Substitutions in a minibinder against an SgcJ/EcaC family oxidoreductase

The target is an SgcJ/EcaC family oxidoreductase from Mycobacteriales.

Target sequence: MSTGRSTAREIDVEVIRELIAGVYAAWADNDAERFVVSYADDATATLPGAHLDGKQAVKQAMAELFAGPLRGSRGQYEIDRIRFVGDETAIVNTRSITLPAGQNAPDESRWNRDTWVLHADSEWWLVDAYHSCPTAL

Starting binder: SIDEIVKAFPEKMKNPSEKEIKAYFRLAKQKFLNGHSKEEIVKILYKYAKLSAKEEEELKKRLKKLLKQ

This is the structural model for those sequences.
Amino acid sequence: MSTGRSTAREIDVEVIRELIAGVYAAWADNDAERFVVSYADDATATLPGAHLDGKQAVKQAMAELFAGPLRGSRGQYEIDRIRFVGDETAIVNTRSITLPAGQNAPDESRWNRDTWVLHADSEWWLVDAYHSCPTAL
Amino acid sequence: SIDEIVKAFPEKMKNPSEKEIKAYFRLAKQKFLNGHSKEEIVKILYKYAKLSAKEEEELKKRLKKLLKQ
Repeated sequence: MSTGRSTAREIDVEVIRELIAGVYAAWADNDAERFVVSYADDATATLPGAHLDGKQAVKQAMAELFAGPLRGSRGQYEIDRIRFVGDETAIVNTRSITLPAGQNAPDESRWNRDTWVLHADSEWWLVDAYHSCPTAL
Repeated sequence: SIDEIVKAFPEKMKNPSEKEIKAYFRLAKQKFLNGHSKEEIVKILYKYAKLSAKEEEELKKRLKKLLKQ
């Protein structure tokens, strides 16, 4: 097993990890354009109080957040599971939390659980859907 | 170019599947999009491909040319 080359699935796991890392790197730079670069044009994002329909809607919402309440913030995340549904569709479970500007530790009561639905074409993995829900009521 | 670098690894692999070719493409392009250098990406692709010594030598020659551009 370890003496052979990595499988296509093992490589695609690393692509998905890199994709999500890229989203959070864009958050850390407060860069809305880069935040959505891997989103499908018709992707959706659903958050408490918001349903964003399309890549451009997500970009606009993130730009407004980075200009206001999330200015200077960054996100932290953990990937809990990557599950393939066939070879070119994946469901990813993450935990995520906002680290506000000027803070070294997040408010541990504000973790979210997130689901990502991704698909791949011949060149890219793309985000089709993102859904986030607070863990605390 | 990054596309030429990406093509070089699957072309040197023994009996690569279509799925493998796509996965290498996606890996290199995602890392490039995220700001990794061409040199860093090449090292990563070597790691996943685990090429034979002959295949690795042939690829190093091609990559030297591509990286000069």

Every structure and binding effect described here is a computed prediction, and none has been measured.

Trial 1. Is K50Y, in a binder loop, likely to hurt the interaction with the target? Result: Yes, it is predicted to hurt. The lysine lies along the target's G4 and R5 and hydrogen bonds to the G4 backbone, whereas tyrosine finds no lasting partner. A flexible chain probably follows this target loop more easily than a ring does. The starting binder remains the best design so far.

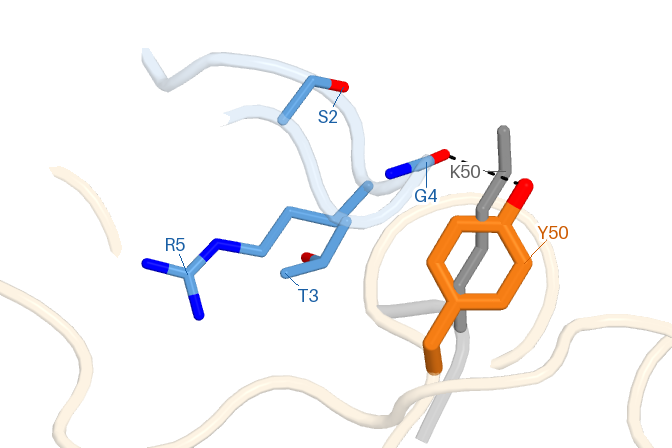
K50Y beside target residues S2, T3, G4 and R5, with the old side chain gray, the new one orange and the target's residues blue. Dashes in these pictures mark polar contacts in a single prediction; the text counts only contacts that most of the models share.

Trial 2. Does Q30E, in the binder's second helix, make a better or a worse binder? Result: Neither; predicted binding stays comparable. Glutamine and glutamate both rest against the target's V15, E18 and L19. Their shapes are nearly identical, which suggests that fit matters more here than charge. Q30 stays.

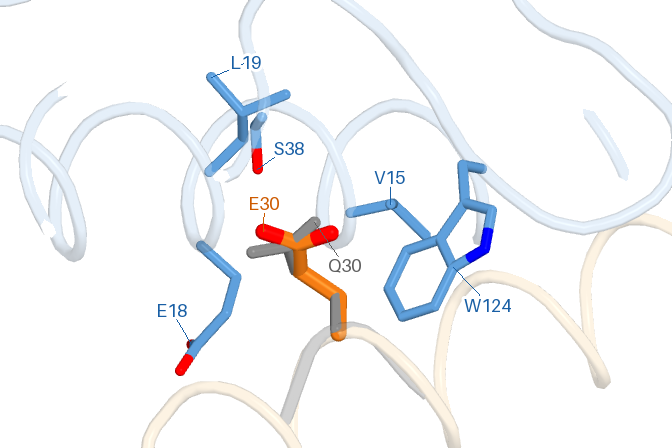
Q30E with target residues V15, E18, L19, S38 and W124.

Trial 3. Consider A23N, also in the second helix. Does it raise, lower or preserve binding? Result: It lowers predicted binding sharply. Alanine nestles against A8 and I11 on a target helix. Asparagine keeps those contacts and adds a hydrogen bond to the A8 backbone, but that apparently cannot repay the cost of putting a larger, polar group in a close, nonpolar spot.

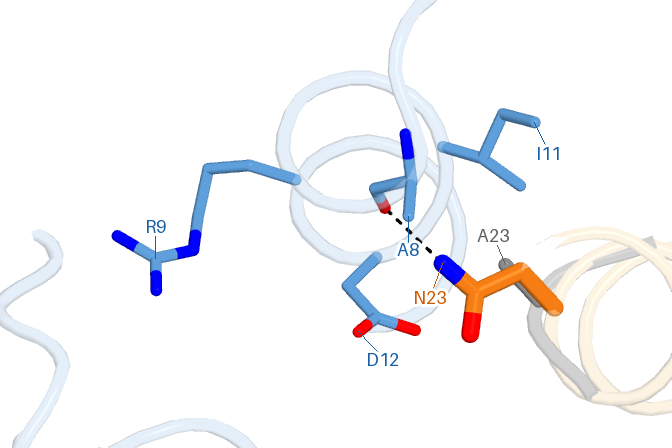
A23N with target residues A8, R9, I11 and D12.

Trial 4. How does E20D, early in the second helix, compare with the best design so far? Result: It is predicted to underperform. Both acids form a salt bridge with the target's R5, and aspartate adds a hydrogen bond to the target's A8 backbone. However, binder K22 loses its salt bridge to target E88. The shorter side chain may shift the helix as it reaches for its partner.

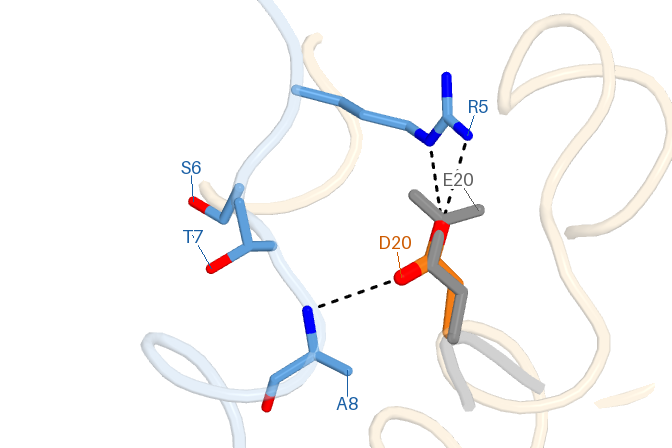
E20D with target residues R5, S6, T7 and A8.

Trial 5. What is your verdict on F25A, in the second helix: a help, a hindrance or neither? Result: A help, by prediction. Phenylalanine only grazes the target's S122 and E123, and alanine makes no persistent contact. Elsewhere, binder Y48 gains hydrogen bonds to the target's S6 and E14. Removing a bulky ring from the rim may let the binder settle better, though the link is indirect. F25A is carried forward in the best design so far.

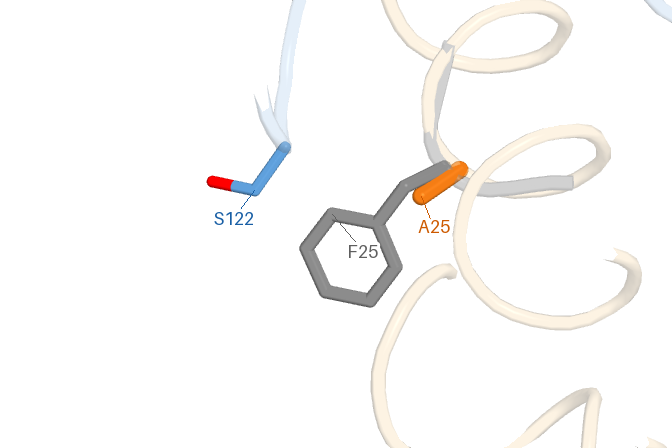
F25A beside target residue S122.

Trial 6. Would you expect K64L, in the binder's fourth helix, to hurt the interaction? Result: No, it is predicted to stay about the same. Neither lysine nor leucine engages the target, so trading a charge for a nonpolar group probably has little to act on. K64 stays.

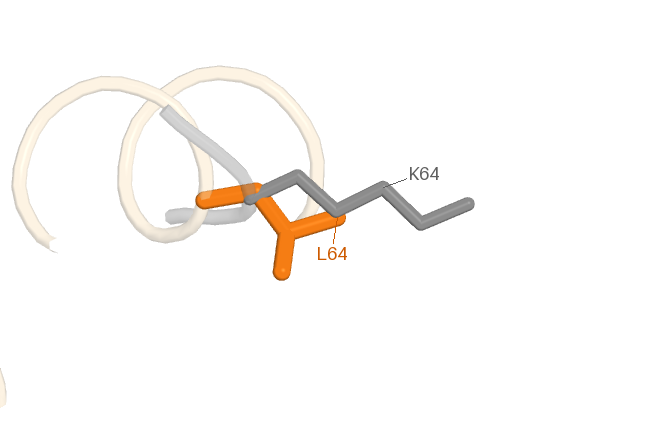
K64L, with no target residue close enough to be drawn.

Trial 7. Does Y48E, in the binder's third helix, make a better or a worse binder? Result: Neither; the prediction is comparable. Tyrosine lies against the target's S6, I11 and E14, hydrogen bonding to E14 and, through its backbone, to S6. Glutamate gives up E14 but keeps the rest and adds a hydrogen bond to S6. The backbone bonds, which survive the swap, may be what matters most. Y48 stays.

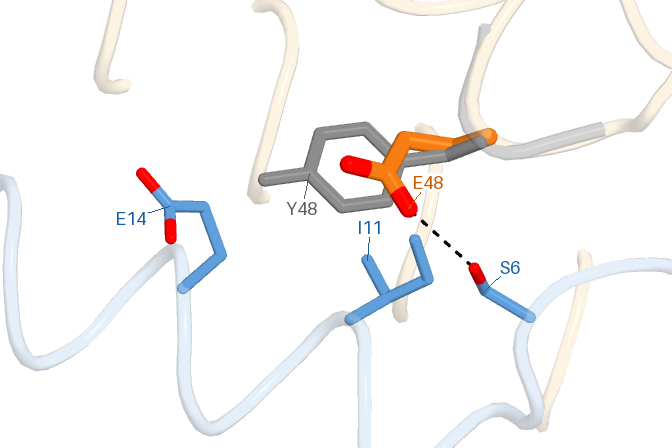
Y48E with target residues S6, I11 and E14.

Trial 8. Consider A23Q, in the second helix. Does it raise, lower or preserve binding? Result: It lowers predicted binding. Glutamine keeps alanine's contacts with the target's A8 and I11 and adds hydrogen bonds to the A8 backbone and to D12. Meanwhile binder R26 loses its salt bridge to that same D12 and its contact with target V15. As with asparagine, a larger polar group seems a poor fit, and here its new bonds appear to come at a neighbour's expense.

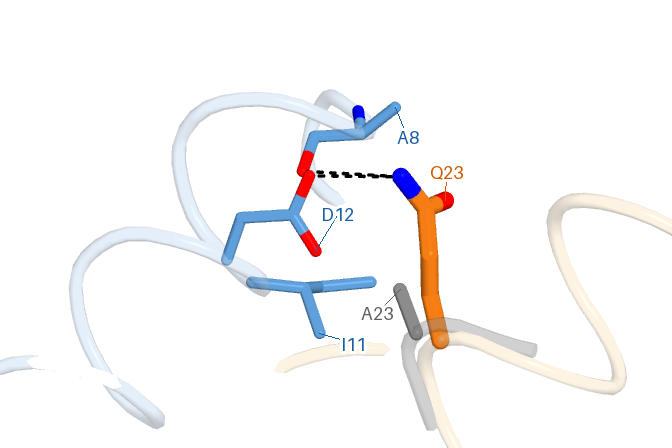
A23Q with target residues A8, I11 and D12.

Trial 9. How does N34K, late in the second helix, measure up to the best design so far? Result: It is predicted to fall far short. Asparagine sits against the target's E18 and hydrogen bonds to both its side chain and its backbone. Lysine replaces this with a salt bridge, while binder R26, L27 and Q30 each lose some contact with the target helix. Opposite charges apparently cannot stand in for the close fit of a short amide.

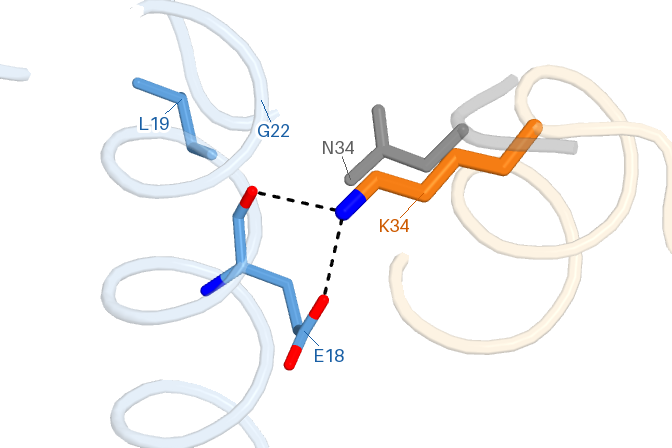
N34K with target residues E18, L19 and G22.

Trial 10. Is K29T, midway along the second helix, a help, a hindrance or neither? Result: A predicted hindrance. Lysine forms a salt bridge with the target's E123 and leans on its W124. Threonine still touches W124 but exchanges the salt bridge for a hydrogen bond to the E123 backbone, and binder L33, N34 and H36 lose contacts farther along. This site probably calls for length and positive charge.

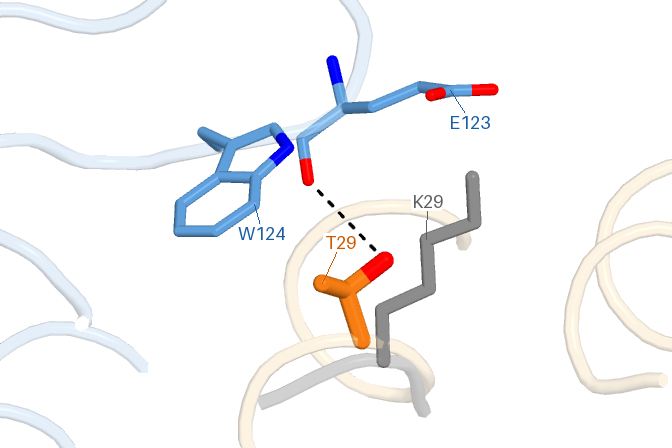
K29T with target residues E123 and W124.

Trial 11. Is M13Q, in the loop before the binder's second helix, likely to hurt the interaction? Result: Yes, the predicted damage is large. Methionine lies against the target's R5. Glutamine does not hold that contact, and the backbone hydrogen bond from binder K14 to R5 disappears too. The two side chains are similar in length, so methionine's nonpolar character is the likelier thing missed.

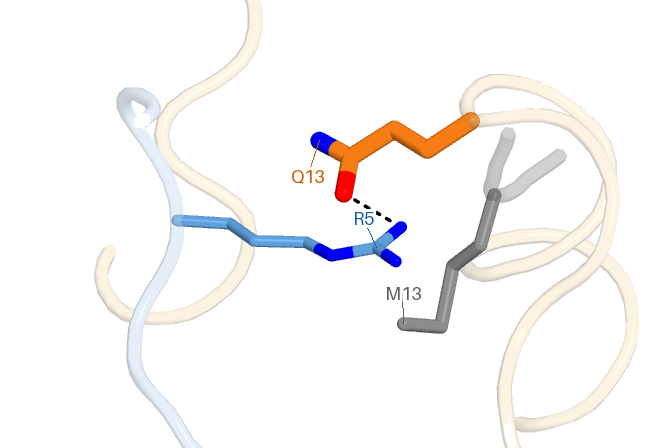
M13Q beside target residue R5.

Trial 12. Does H36D, in the loop after the second helix, give a better or a worse binder? Result: Neither; modelled binding is comparable. Histidine hydrogen bonds to the target's E18, and aspartate makes no lasting contact. The bond seems dispensable, perhaps because other binder residues also hold E18. H36 stays.

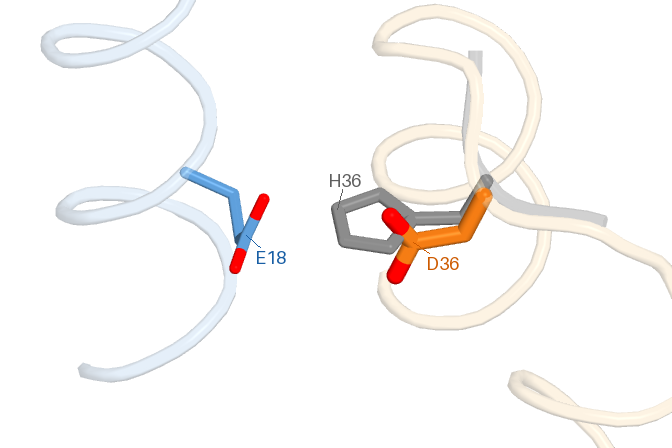
H36D beside target residue E18.

Trial 13. Consider K29R, in the second helix. Does it raise, lower or preserve binding? Result: It raises predicted binding. Arginine retains lysine's salt bridge to the target's E123 and its contact with W124, and now also lies against E123. Elsewhere, binder N15 and Y24 gain hydrogen bonds to the target's R5 and S6, respectively. Arginine plausibly supplies the reach and charge that threonine lacks, with a broader surface than lysine. K29R joins F25A in the best design so far.

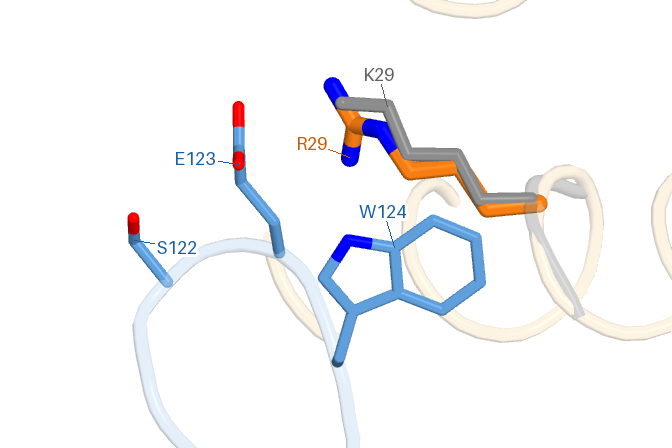
K29R with target residues S122, E123 and W124.

Trial 14. How does P16A, in the loop before the second helix, compare with the best design so far? Result: It is predicted to do far worse. Proline and alanine both merely brush the target's R5, so direct contact does not explain this. Binder N15 loses its backbone hydrogen bond to R5, and binder R29 its salt bridge to target E123. Proline's rigid ring may keep the loop in its binding shape.

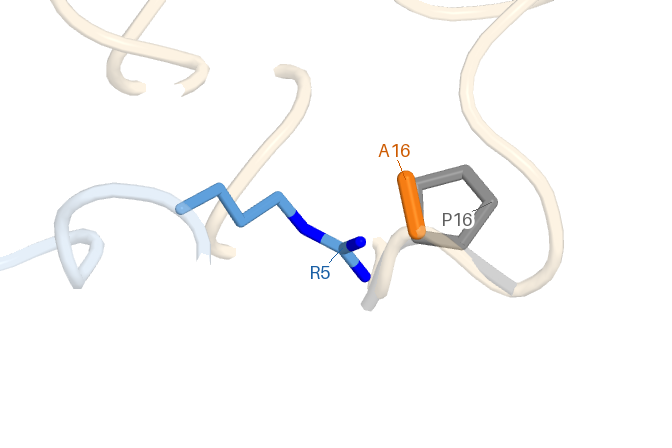
P16A beside target residue R5.

Trial 15. What would you call N15V, in the same loop: a help, a hindrance or neither? Result: A large hindrance, as modelled. Asparagine hydrogen bonds through its backbone to the target's R5, which valine scarcely reaches. Binder K19, Y24 and R29 also lose target contacts. Valine has the same backbone atoms, so the likely trouble is that its branched side chain favors a different loop shape.

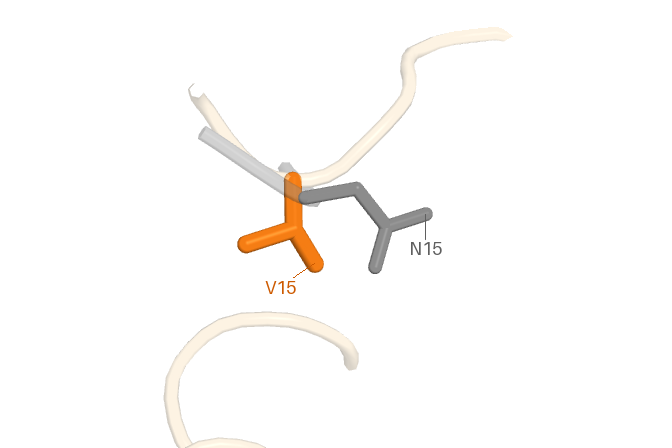
N15V, with no target residue close enough to be drawn.

Trial 16. Is Y48F, in the third helix, likely to hurt the interaction? Result: No, it is expected to stay much the same. Removing the hydroxyl removes the hydrogen bond to the target's E14, but the contacts with its S6, I11 and E14 remain, as do the backbone bonds to S6. Together with the glutamate variant, this suggests that the backbone matters more here than the side chain. Y48 stays.

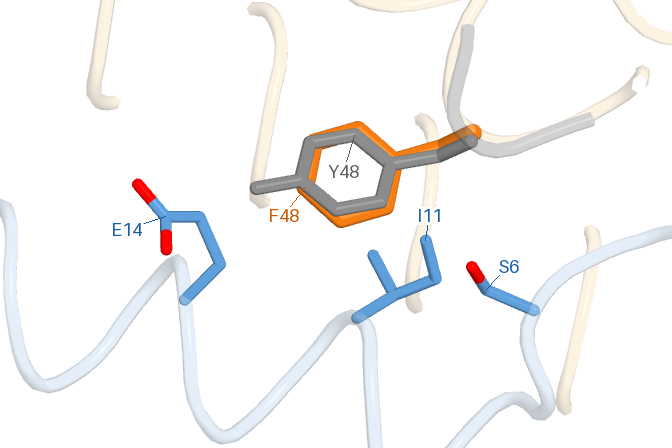
Y48F with target residues S6, I11 and E14.

Trial 17. Does M13R, in the loop before the second helix, make a better or a worse binder? Result: A far worse one, by prediction. Methionine rests against the target's R5, while arginine only skims it, and binder R26 and R29 lose salt bridges to the target's E88 and E123. Like charges may repel, but neutral glutamine also fares badly, so the loss of a nonpolar side chain is the more general explanation.

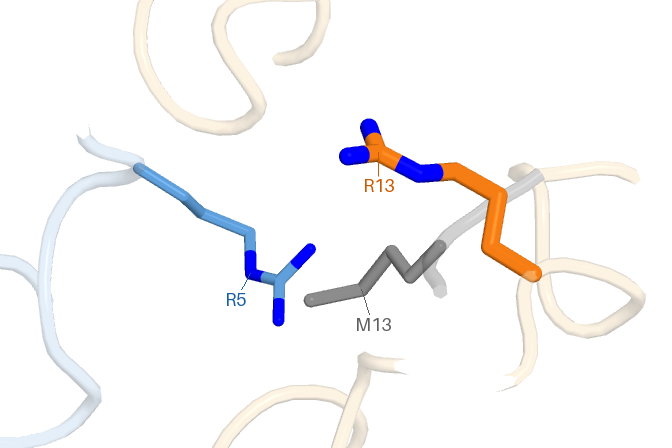
M13R beside target residue R5, with the old binder laid onto the new pose.

Trial 18. Consider R26E, in the middle of the second helix. Does it raise, lower or preserve binding? Result: It lowers predicted binding steeply. Arginine forms salt bridges with the target's D12 and E88, hydrogen bonds to its D121 backbone and touches its V15, A120, E123 and W124. Glutamate keeps only the V15 and W124 contacts and adds a hydrogen bond to the target's W125 backbone. Binder K14 and N15 also let go of target R5. A negative charge is probably repelled by this acidic patch.

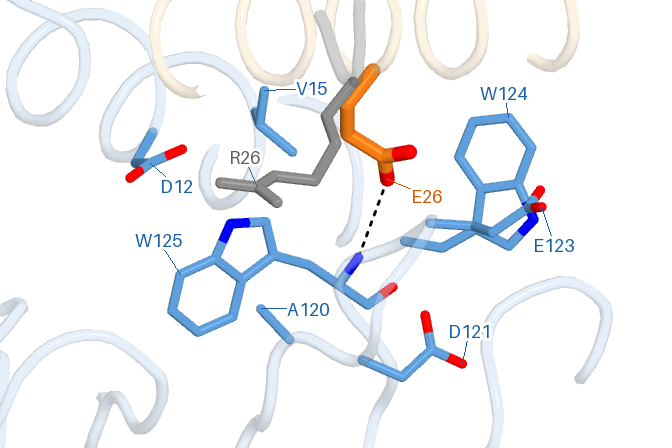
R26E with target residues D12, V15, A120, D121, E123, W124 and W125.

Trial 19. How does M13N, in the loop before the second helix, compare with the best design so far? Result: It is predicted to underperform by a wide margin. Asparagine loses methionine's contact with the target's R5. The backbone hydrogen bonds from binder K14 and N15 to R5 go as well, along with the bond from binder Y24 to target S6. As with glutamine and arginine, a polar replacement seems unable to anchor this loop.

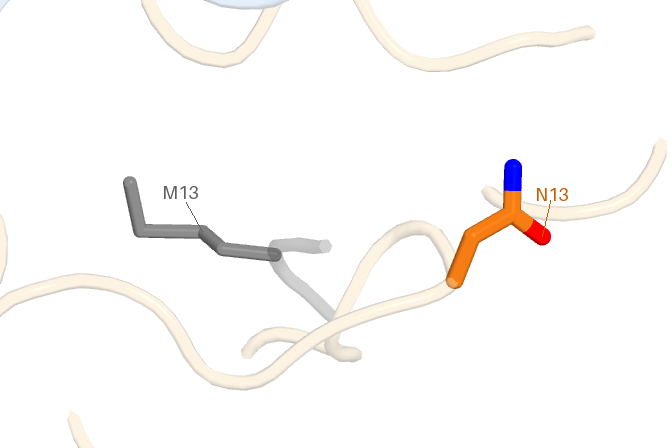
M13N, with the old binder laid onto the new pose and no target residue close enough to be drawn.

The best design overall is F25A+K29R. It is predicted to bind far better than the starting binder, and its interface is modelled with confidence.

Final binder: SIDEIVKAFPEKMKNPSEKEIKAYARLARQKFLNGHSKEEIVKILYKYAKLSAKEEEELKKRLKKLLKQ

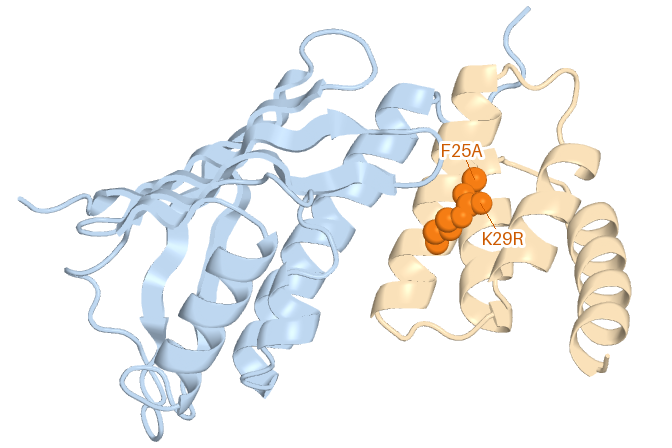
The whole final complex, with the target pale blue, the binder pale orange and the side chains changed by F25A+K29R shown as orange spheres.

What, then, does this target want? The predictions favor a binder helix that presents long, positive side chains to the target's acidic residues: R26 toward D12 and E88, and arginine at 29, ahead of lysine and threonine, toward E123 and W124. Along the target helix, they favor a small alanine at binder position 23 against A8 and I11, and asparagine at 34 to hold E18. At the rim, alanine is preferred to phenylalanine at binder position 25.

Around the target's R5, the predictions favor keeping the binder's nonpolar M13, the N15 and P16 that appear to shape its loop, the full-length acid E20 and the flexible K50. Binder positions 30, 36, 48 and 64 tolerate the substitutions tried, with 48 keeping backbone bonds to target S6 throughout.

The changes to avoid, as modelled, are an acid at binder position 26, polar residues at 13, larger polar residues at 23 and anything likely to reshape the loop at 15 and 16. A new hydrogen bond or salt bridge is not enough to recommend a substitution, since several that gain one are predicted to bind worse.